# Editing an antibody Fv against a Parabacteroides nucleotidyltransferase family protein

A tryptophan sits on a helix at this binding site, with leucines on one side of it in the sequence and acidic residues on the other. The target is a nucleotidyltransferase family protein from Parabacteroides, possibly a single domain of it, and the binder is an antibody Fv. Every structure and change in binding described here comes from computation, and none has been measured.

Target sequence: MYIQQAIRKDVNRFTTICREHGIKTLYAFGSSVTDQFNPETSDIDLLVEMEDMEPMERGEKLLSLWDKLEAFFHRKVDLLTQKATTNPFLLQSINVTKLLLYDNQRKKVLI

Starting design: VH: DVQLQESGPSLVKPSQTLSLTCSVTGDSHSSIYWSWIRKFPGNRLEYMGYVFDDEYTKYNPSLKSRISITRDTSKNQYYLDLNSVTTEDTATYYCANTRGYYWGQGTLVTVSA VL: DIVLTQSPATLSVTPGNSVSLSCRASQSVENFLHWYQQKSHESPRLLIKYASFLLSGIPSRFRGRGRGTRFRLSINSVETEDFGMYFCQQSLNRLRTFGGGTKLEIK

Here is the predicted structure of the unmutated complex.
Amino acid sequence: MYIQQAIRKDVNRFTTICREHGIKTLYAFGSSVTDQFNPETSDIDLLVEMEDMEPMERGEKLLSLWDKLEAFFHRKVDLLTQKATTNPFLLQSINVTKLLLYDNQRKKVLI
Amino acid sequence: DVQLQESGPSLVKPSQTLSLTCSVTGDSHSSIYWSWIRKFPGNRLEYMGYVFDDEYTKYNPSLKSRISITRDTSKNQYYLDLNSVTTEDTATYYCANTRGYYWGQGTLVTVSA
Amino acid sequence: DIVLTQSPATLSVTPGNSVSLSCRASQSVENFLHWYQQKSHESPRLLIKYASFLLSGIPSRFRGRGRGTRFRLSINSVETEDFGMYFCQQSLNRLRTFGGGTKLEIK
């Protein structure tokens, strides 16, 4: 998969981004994890769960994380939180396709 | 695709509150940060602030005592309130996603006695 | 706050010639510097993110470069559709800020 190969090229940088931003879990989903991904035109779809923190800190870190992920992948990233997903069909579709990229309990990238 | 449209009055008197609405259609579900930007007659852009998920905001310090940005999640709408306006607040007002990919068409607001 | 200074304020060019626009930051913004185009009666359009990442659908005659405090936007062989305002914008600081803009106009 393209996203796993992109992360493997610089695992240390990706891991640092995740640790610096207080991420509990990070998943890829949708076309990002399928053979339909076009390296030249496709966006990357990610779902993040943040650790507990003050609302202002959470918002600042999430916005910073978004910039760092777009810079890392050199393409547009659509970054969702579970709180922002209100459509049950969309949420179920995400859960069927999602691929775990980072889990802070294991403190590593899971590729 | 996501589309944004500003609406509100085009003329506001000094000392009143300027109130604008941004309506969002075609939401991608990934756009959780929404911004207001304005363009003054001299072509200068000013970033006014943003709202995240209706829980908190970040404002330009020059506007902090006068600005409020809020949202209505049920209508997919975002709001700008700017209090105590002067003629110096005459500008074209834009809503945009904070990441900069999607912009409304802009609405000219004139502040005049 | 981070101040972005764009120069020149106005740049007159004959179509077919190449130009370069400058953006200078008051402190390092790393590569978190973005370029917008705004034509008359249109909304700003994002051209380049992270100093050098050209967005999909933007013509390849546009090129960005720079890091830290000094950034440039180049347009190779300017076309008539390119005339308008160009703004740089930084996203490293908690509050995003714009440069003063450069007007690209026909000579």

Numbering runs sequentially along each chain rather than by an antibody scheme. Binder residues are marked heavy or light, and all others belong to the target. Each variant is compared with the baseline, the best design so far.

## Light K to Y at position 49

With K to Y at light position 49, predicted affinity falls. The framework lysine only grazes target E70, whereas tyrosine rests on H74 and R75 and hydrogen-bonds to their backbone. Heavy H29 and S30 lose some packing while heavy I32 and D53 gain contacts, so the cause is unclear.

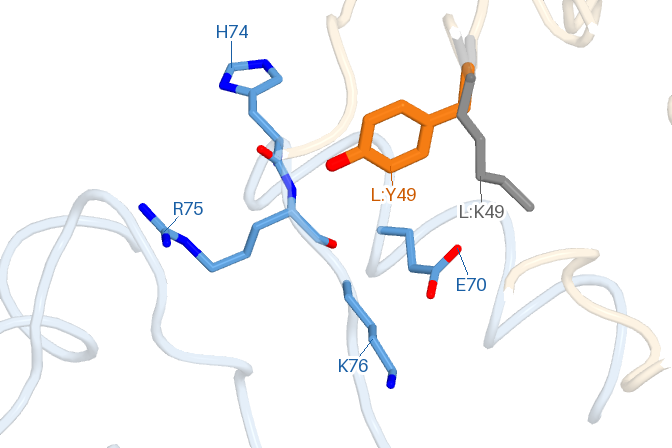
Light K to Y at position 49 near E70, H74, R75 and K76, with the old side chain gray, the new one orange and target residues blue. Here and below, any dashes link polar atoms that lie close in one sampled model; some don't hold up in repeat predictions, and the text doesn't count them.

## Heavy Y to T at position 101

The variant with Y to T at heavy position 101 is predicted to bind far worse. This CDR-H3 tyrosine lies against target E70 and K76 and hydrogen-bonds to E70. With threonine, the complex cannot be modelled confidently, perhaps because so short a side chain cannot replace the ring.

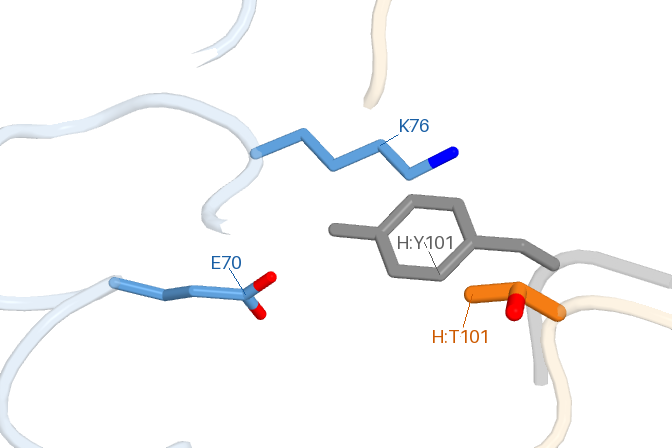
Heavy Y to T at position 101, with target E70 and K76.

## Heavy Y to F at position 56 and R to Y at position 99

Pairing Y to F at heavy position 56 with R to Y at heavy position 99 leaves predicted affinity about level. Heavy F56 keeps target M56 but loses G59. Heavy Y99 still meets W66, trading the salt bridges to D67 and E70 for packing and a backbone hydrogen bond at L63. These contacts and a new salt bridge from heavy K58 to E60 may offset the losses.

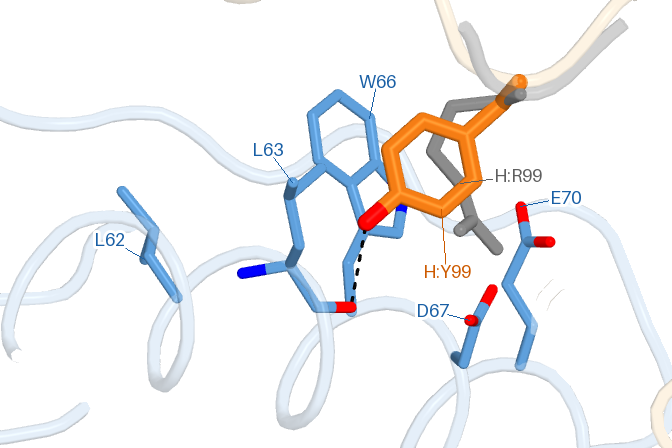
Heavy R to Y at position 99, with target L63, W66, D67 and E70.

## Heavy S to T at position 30

Changing S to T at heavy position 30 raises predicted affinity, and the edit enters the baseline. Both residues pack from CDR-H1 against target W66, D78 and L80, but threonine lacks the hydrogen bond to D78, and light R94 leaves E60. The added methyl may suit this partly hydrophobic patch, although no new contact confirms it.

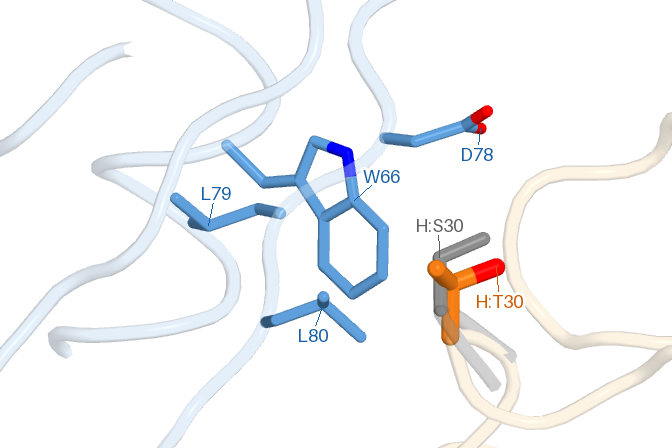
Heavy S to T at position 30, with target W66, D78 and L80.

## Heavy Y to P at position 50 and Y to E at position 56

Together, Y to P at heavy position 50 and Y to E at heavy position 56 underperform in silico. Proline abandons the contact with target L63, while glutamate hardly reaches M56 and loses a hydrogen bond to E60. Neighbouring CDR-H2 contacts with L62 and K83 also disappear. Stripping two rings from nonpolar surface is a plausible cost, though their shares cannot be separated.

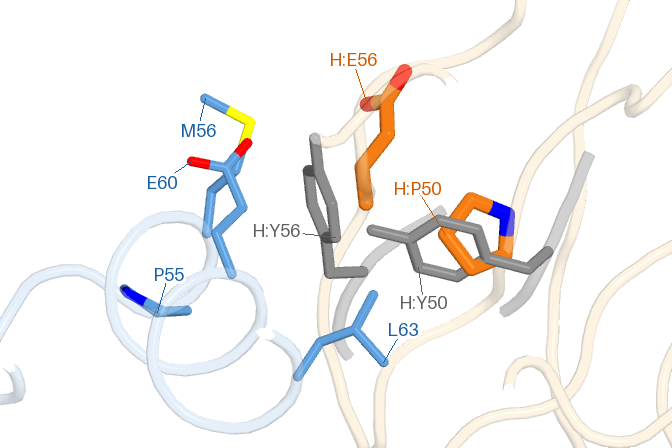
Heavy Y to P at position 50 and Y to E at position 56, with target M56, E60 and L63.

## Heavy Y to F at position 33 and R to Q at position 99

The combination of Y to F at heavy position 33 and R to Q at heavy position 99 is predicted to bind better, and both edits are kept. Phenylalanine retains the packing on target G59, L62, L63 and W66 without tyrosine's backbone hydrogen bonds. Glutamine stays on W66 and replaces the salt bridges to D67 and E70 with hydrogen bonds. Both may be cheaper to bury, but neither can be credited alone.

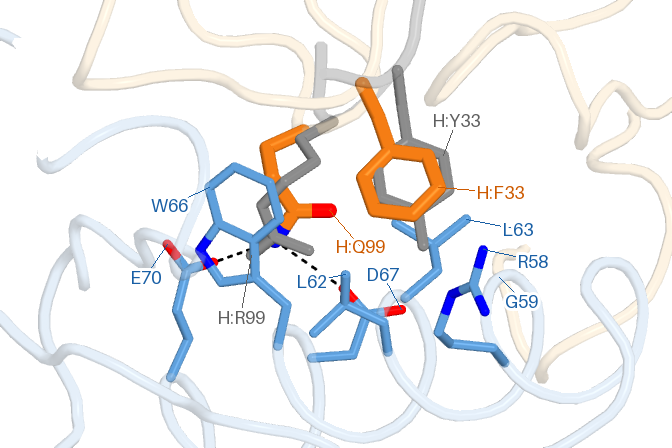
Heavy Y to F at position 33 and R to Q at position 99, with target G59, L62, L63, W66, D67 and E70.

## Light N to R at position 93

Predicted affinity holds steady with N to R at light position 93. The CDR-L3 asparagine only brushes target S64, and arginine finds no lasting partner for its charge.

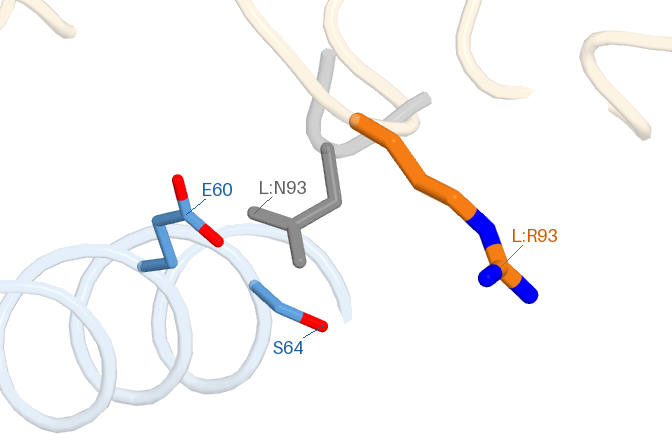
Light N to R at position 93, with target E60 and S64.

## Heavy F to N at position 33 and Y to F at position 101

A variant carrying F to N at heavy position 33 and Y to F at heavy position 101 matches the baseline in silico. Asparagine gives up most of the ring's packing, only skimming target L63 and W66. Heavy F101 remains on E70 and K76 without the hydrogen bond. New packing of heavy I32 on L79, L80 and T81 may compensate.

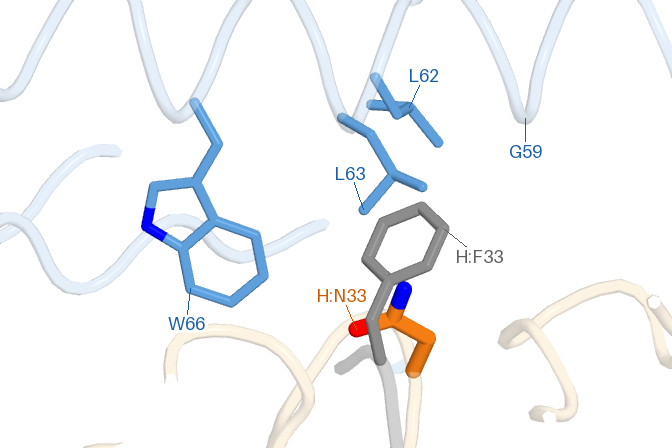
Heavy F to N at position 33, with target G59, L62, L63 and W66.

## Heavy F to H at position 33 and Y to R at position 101

With F to H at heavy position 33 and Y to R at heavy position 101, the design is predicted to bind worse. Histidine keeps target L63 and W66 but loses G59 and L62. Arginine packs on K76 and forms a salt bridge with E70, while heavy Q99 loses its hydrogen bond to that glutamate. Charge may be a poor substitute for a ring at heavy position 101, although the histidine could also contribute.

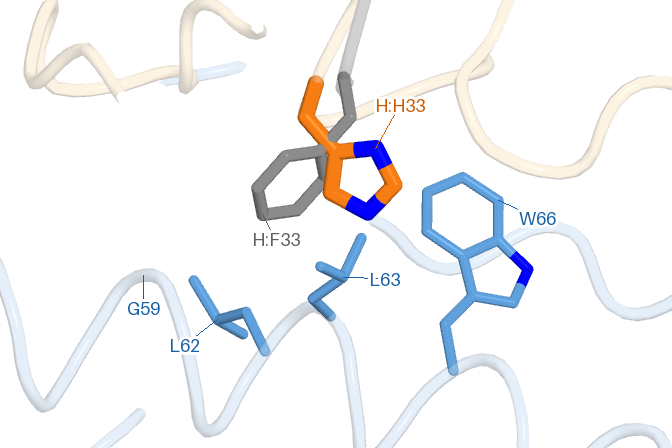
Heavy F to H at position 33, with target G59, L62, L63 and W66.

## Heavy H to F at position 29 and Q to S at position 99

Predicted affinity falls sharply when H to F at heavy position 29 accompanies Q to S at heavy position 99. Histidine packs on target L80 and L90, whereas phenylalanine scarcely meets L80. Serine still touches W66 but appears too short to hydrogen-bond with D67 and E70. Either loss could be responsible.

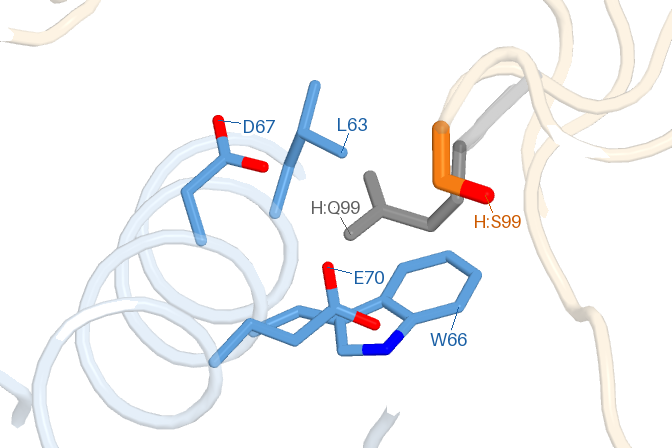
Heavy Q to S at position 99, with target W66, D67 and E70.

## Heavy I to V at position 32 and Q to E at position 99

The pair I to V at heavy position 32 and Q to E at heavy position 99 underperforms by a wide margin in silico. The shorter valine nearly loses target W66. Glutamate resembles glutamine in shape but puts a negative charge beside D67 and E70. Repulsion is a likely contributor, though the edits are not separated.

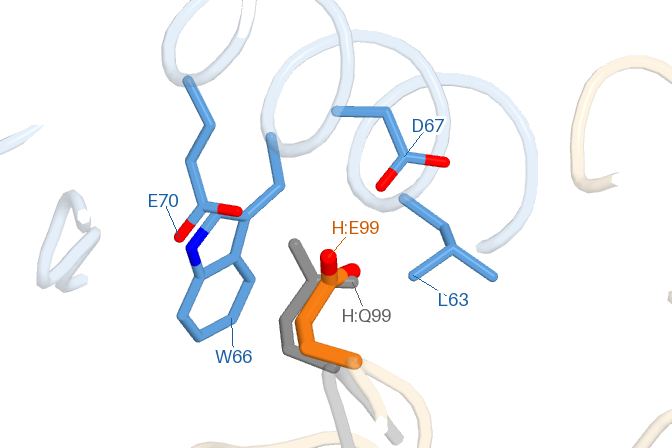
Heavy Q to E at position 99, with target W66, D67 and E70.

## Heavy F to L at position 52 and light F to W at position 53

Combining F to L at heavy position 52 with F to W at light position 53 outperforms the baseline in silico, and both carry forward. Leucine packs on target G59, where phenylalanine meets L62. Tryptophan offers H74 and R75 a broader ring, which generally suits histidine and arginine partners. Heavy I32 also gains L80 and T81, and heavy D53 hydrogen-bonds to T81, so the benefit may be distributed.

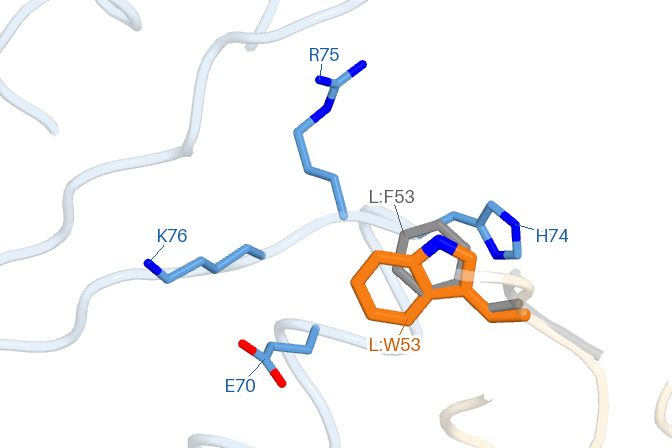
Light F to W at position 53, with target E70, H74, R75 and K76.

## Heavy Y to V at position 101

On its own, Y to V at heavy position 101 lowers predicted affinity. Valine still meets target K76 but loses E70, and neighbouring heavy Y102 stops packing on K76. Alongside the threonine, phenylalanine and arginine variants, this suggests that the position favors an aromatic ring.

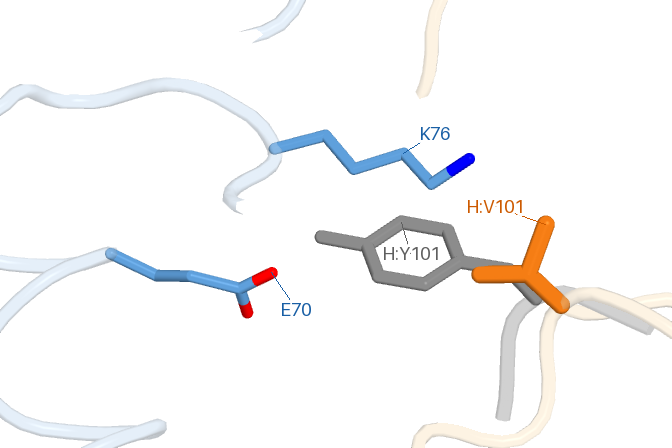
Heavy Y to V at position 101, with target E70 and K76.

## Light L to E at position 92

The design with L to E at light position 92 is predicted to bind about as well as the baseline. Neither side chain makes a persistent target contact, which probably explains why the charge is tolerated.

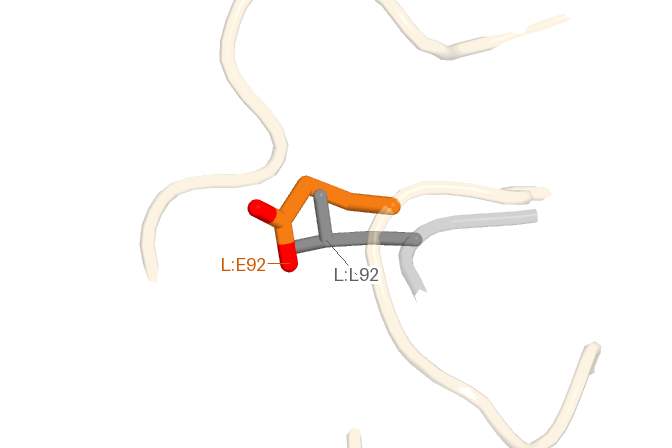
Light L to E at position 92, with no target residue close enough to draw.

## Light N to G at position 93

Changing N to G at light position 93 makes little difference to predicted affinity. Neither residue holds a target contact, although heavy I32 and L52 shift partners. As with arginine, the side chain here seems unimportant.

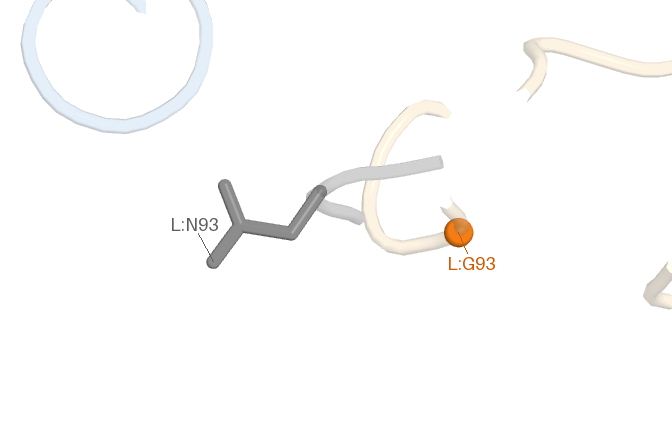
Light N to G at position 93, with the old binder laid onto the new pose and no target residue close enough to draw.

## Heavy T to G at position 98 and light K to Y at position 49

With T to G at heavy position 98 and K to Y at light position 49, predicted affinity is essentially unchanged. Glycine loses target L63, which heavy L52 picks up. Tyrosine exchanges the lysine's salt bridge to E70, present in this baseline, for packing on R75 and a backbone hydrogen bond to K76. The same tyrosine underperforms in silico earlier, so its effect may depend on the surrounding edits.

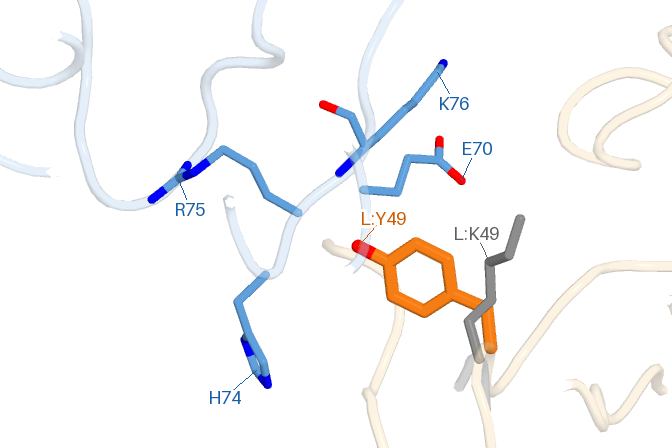
Light K to Y at position 49, with target E70, H74, R75 and K76.

## The resulting design

The best design carries heavy T30, F33, L52 and Q99 and light W53. It is predicted to bind far better than the starting Fv, with a confidently modelled interface.

Final design: VH: DVQLQESGPSLVKPSQTLSLTCSVTGDSHTSIFWSWIRKFPGNRLEYMGYVLDDEYTKYNPSLKSRISITRDTSKNQYYLDLNSVTTEDTATYYCANTQGYYWGQGTLVTVSA VL: DIVLTQSPATLSVTPGNSVSLSCRASQSVENFLHWYQQKSHESPRLLIKYASWLLSGIPSRFRGRGRGTRFRLSINSVETEDFGMYFCQQSLNRLRTFGGGTKLEIK

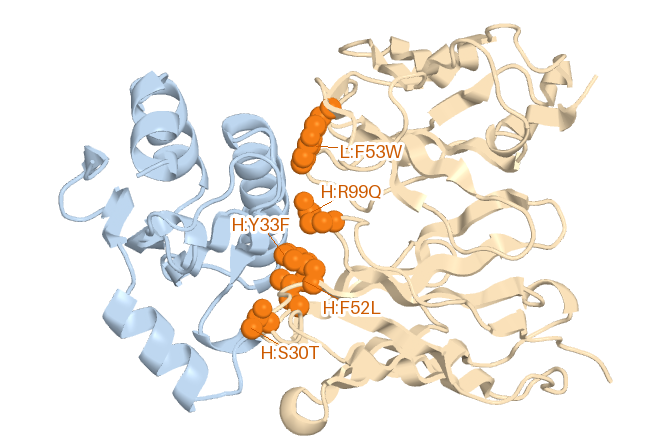
The final complex, with the target pale blue, the binder pale orange and side chains that differ from the start as orange spheres.

## What the target wants from a binder

The predictions favor nonpolar cover over target G59, L62, L63 and W66, supplied by heavy I32, F33, Y50 and L52, with heavy Y56 on P55 and M56. The ring at heavy position 33 appears replaceable in at least one context. Threonine is preferred to serine at heavy position 30, although it holds no steady contact in the final model.

The acidic pair D67 and E70 is met by hydrogen-bond donors, heavy Q99 and light Y50 and S91, and by the positive charges of light K49 and R96. Conversely, heavy D53 and D54 pair with target R58. Aromatic rings are favored at heavy position 101, across E70 and K76, and at light position 53, against H74 and R75.

The clearest thing to avoid is a small, branched residue at heavy position 101. Evidence from paired edits also argues against glutamate or serine at heavy position 99, and against removing both rings at heavy positions 50 and 56. The edits tried at light positions 92 and 93 offer no predicted gain.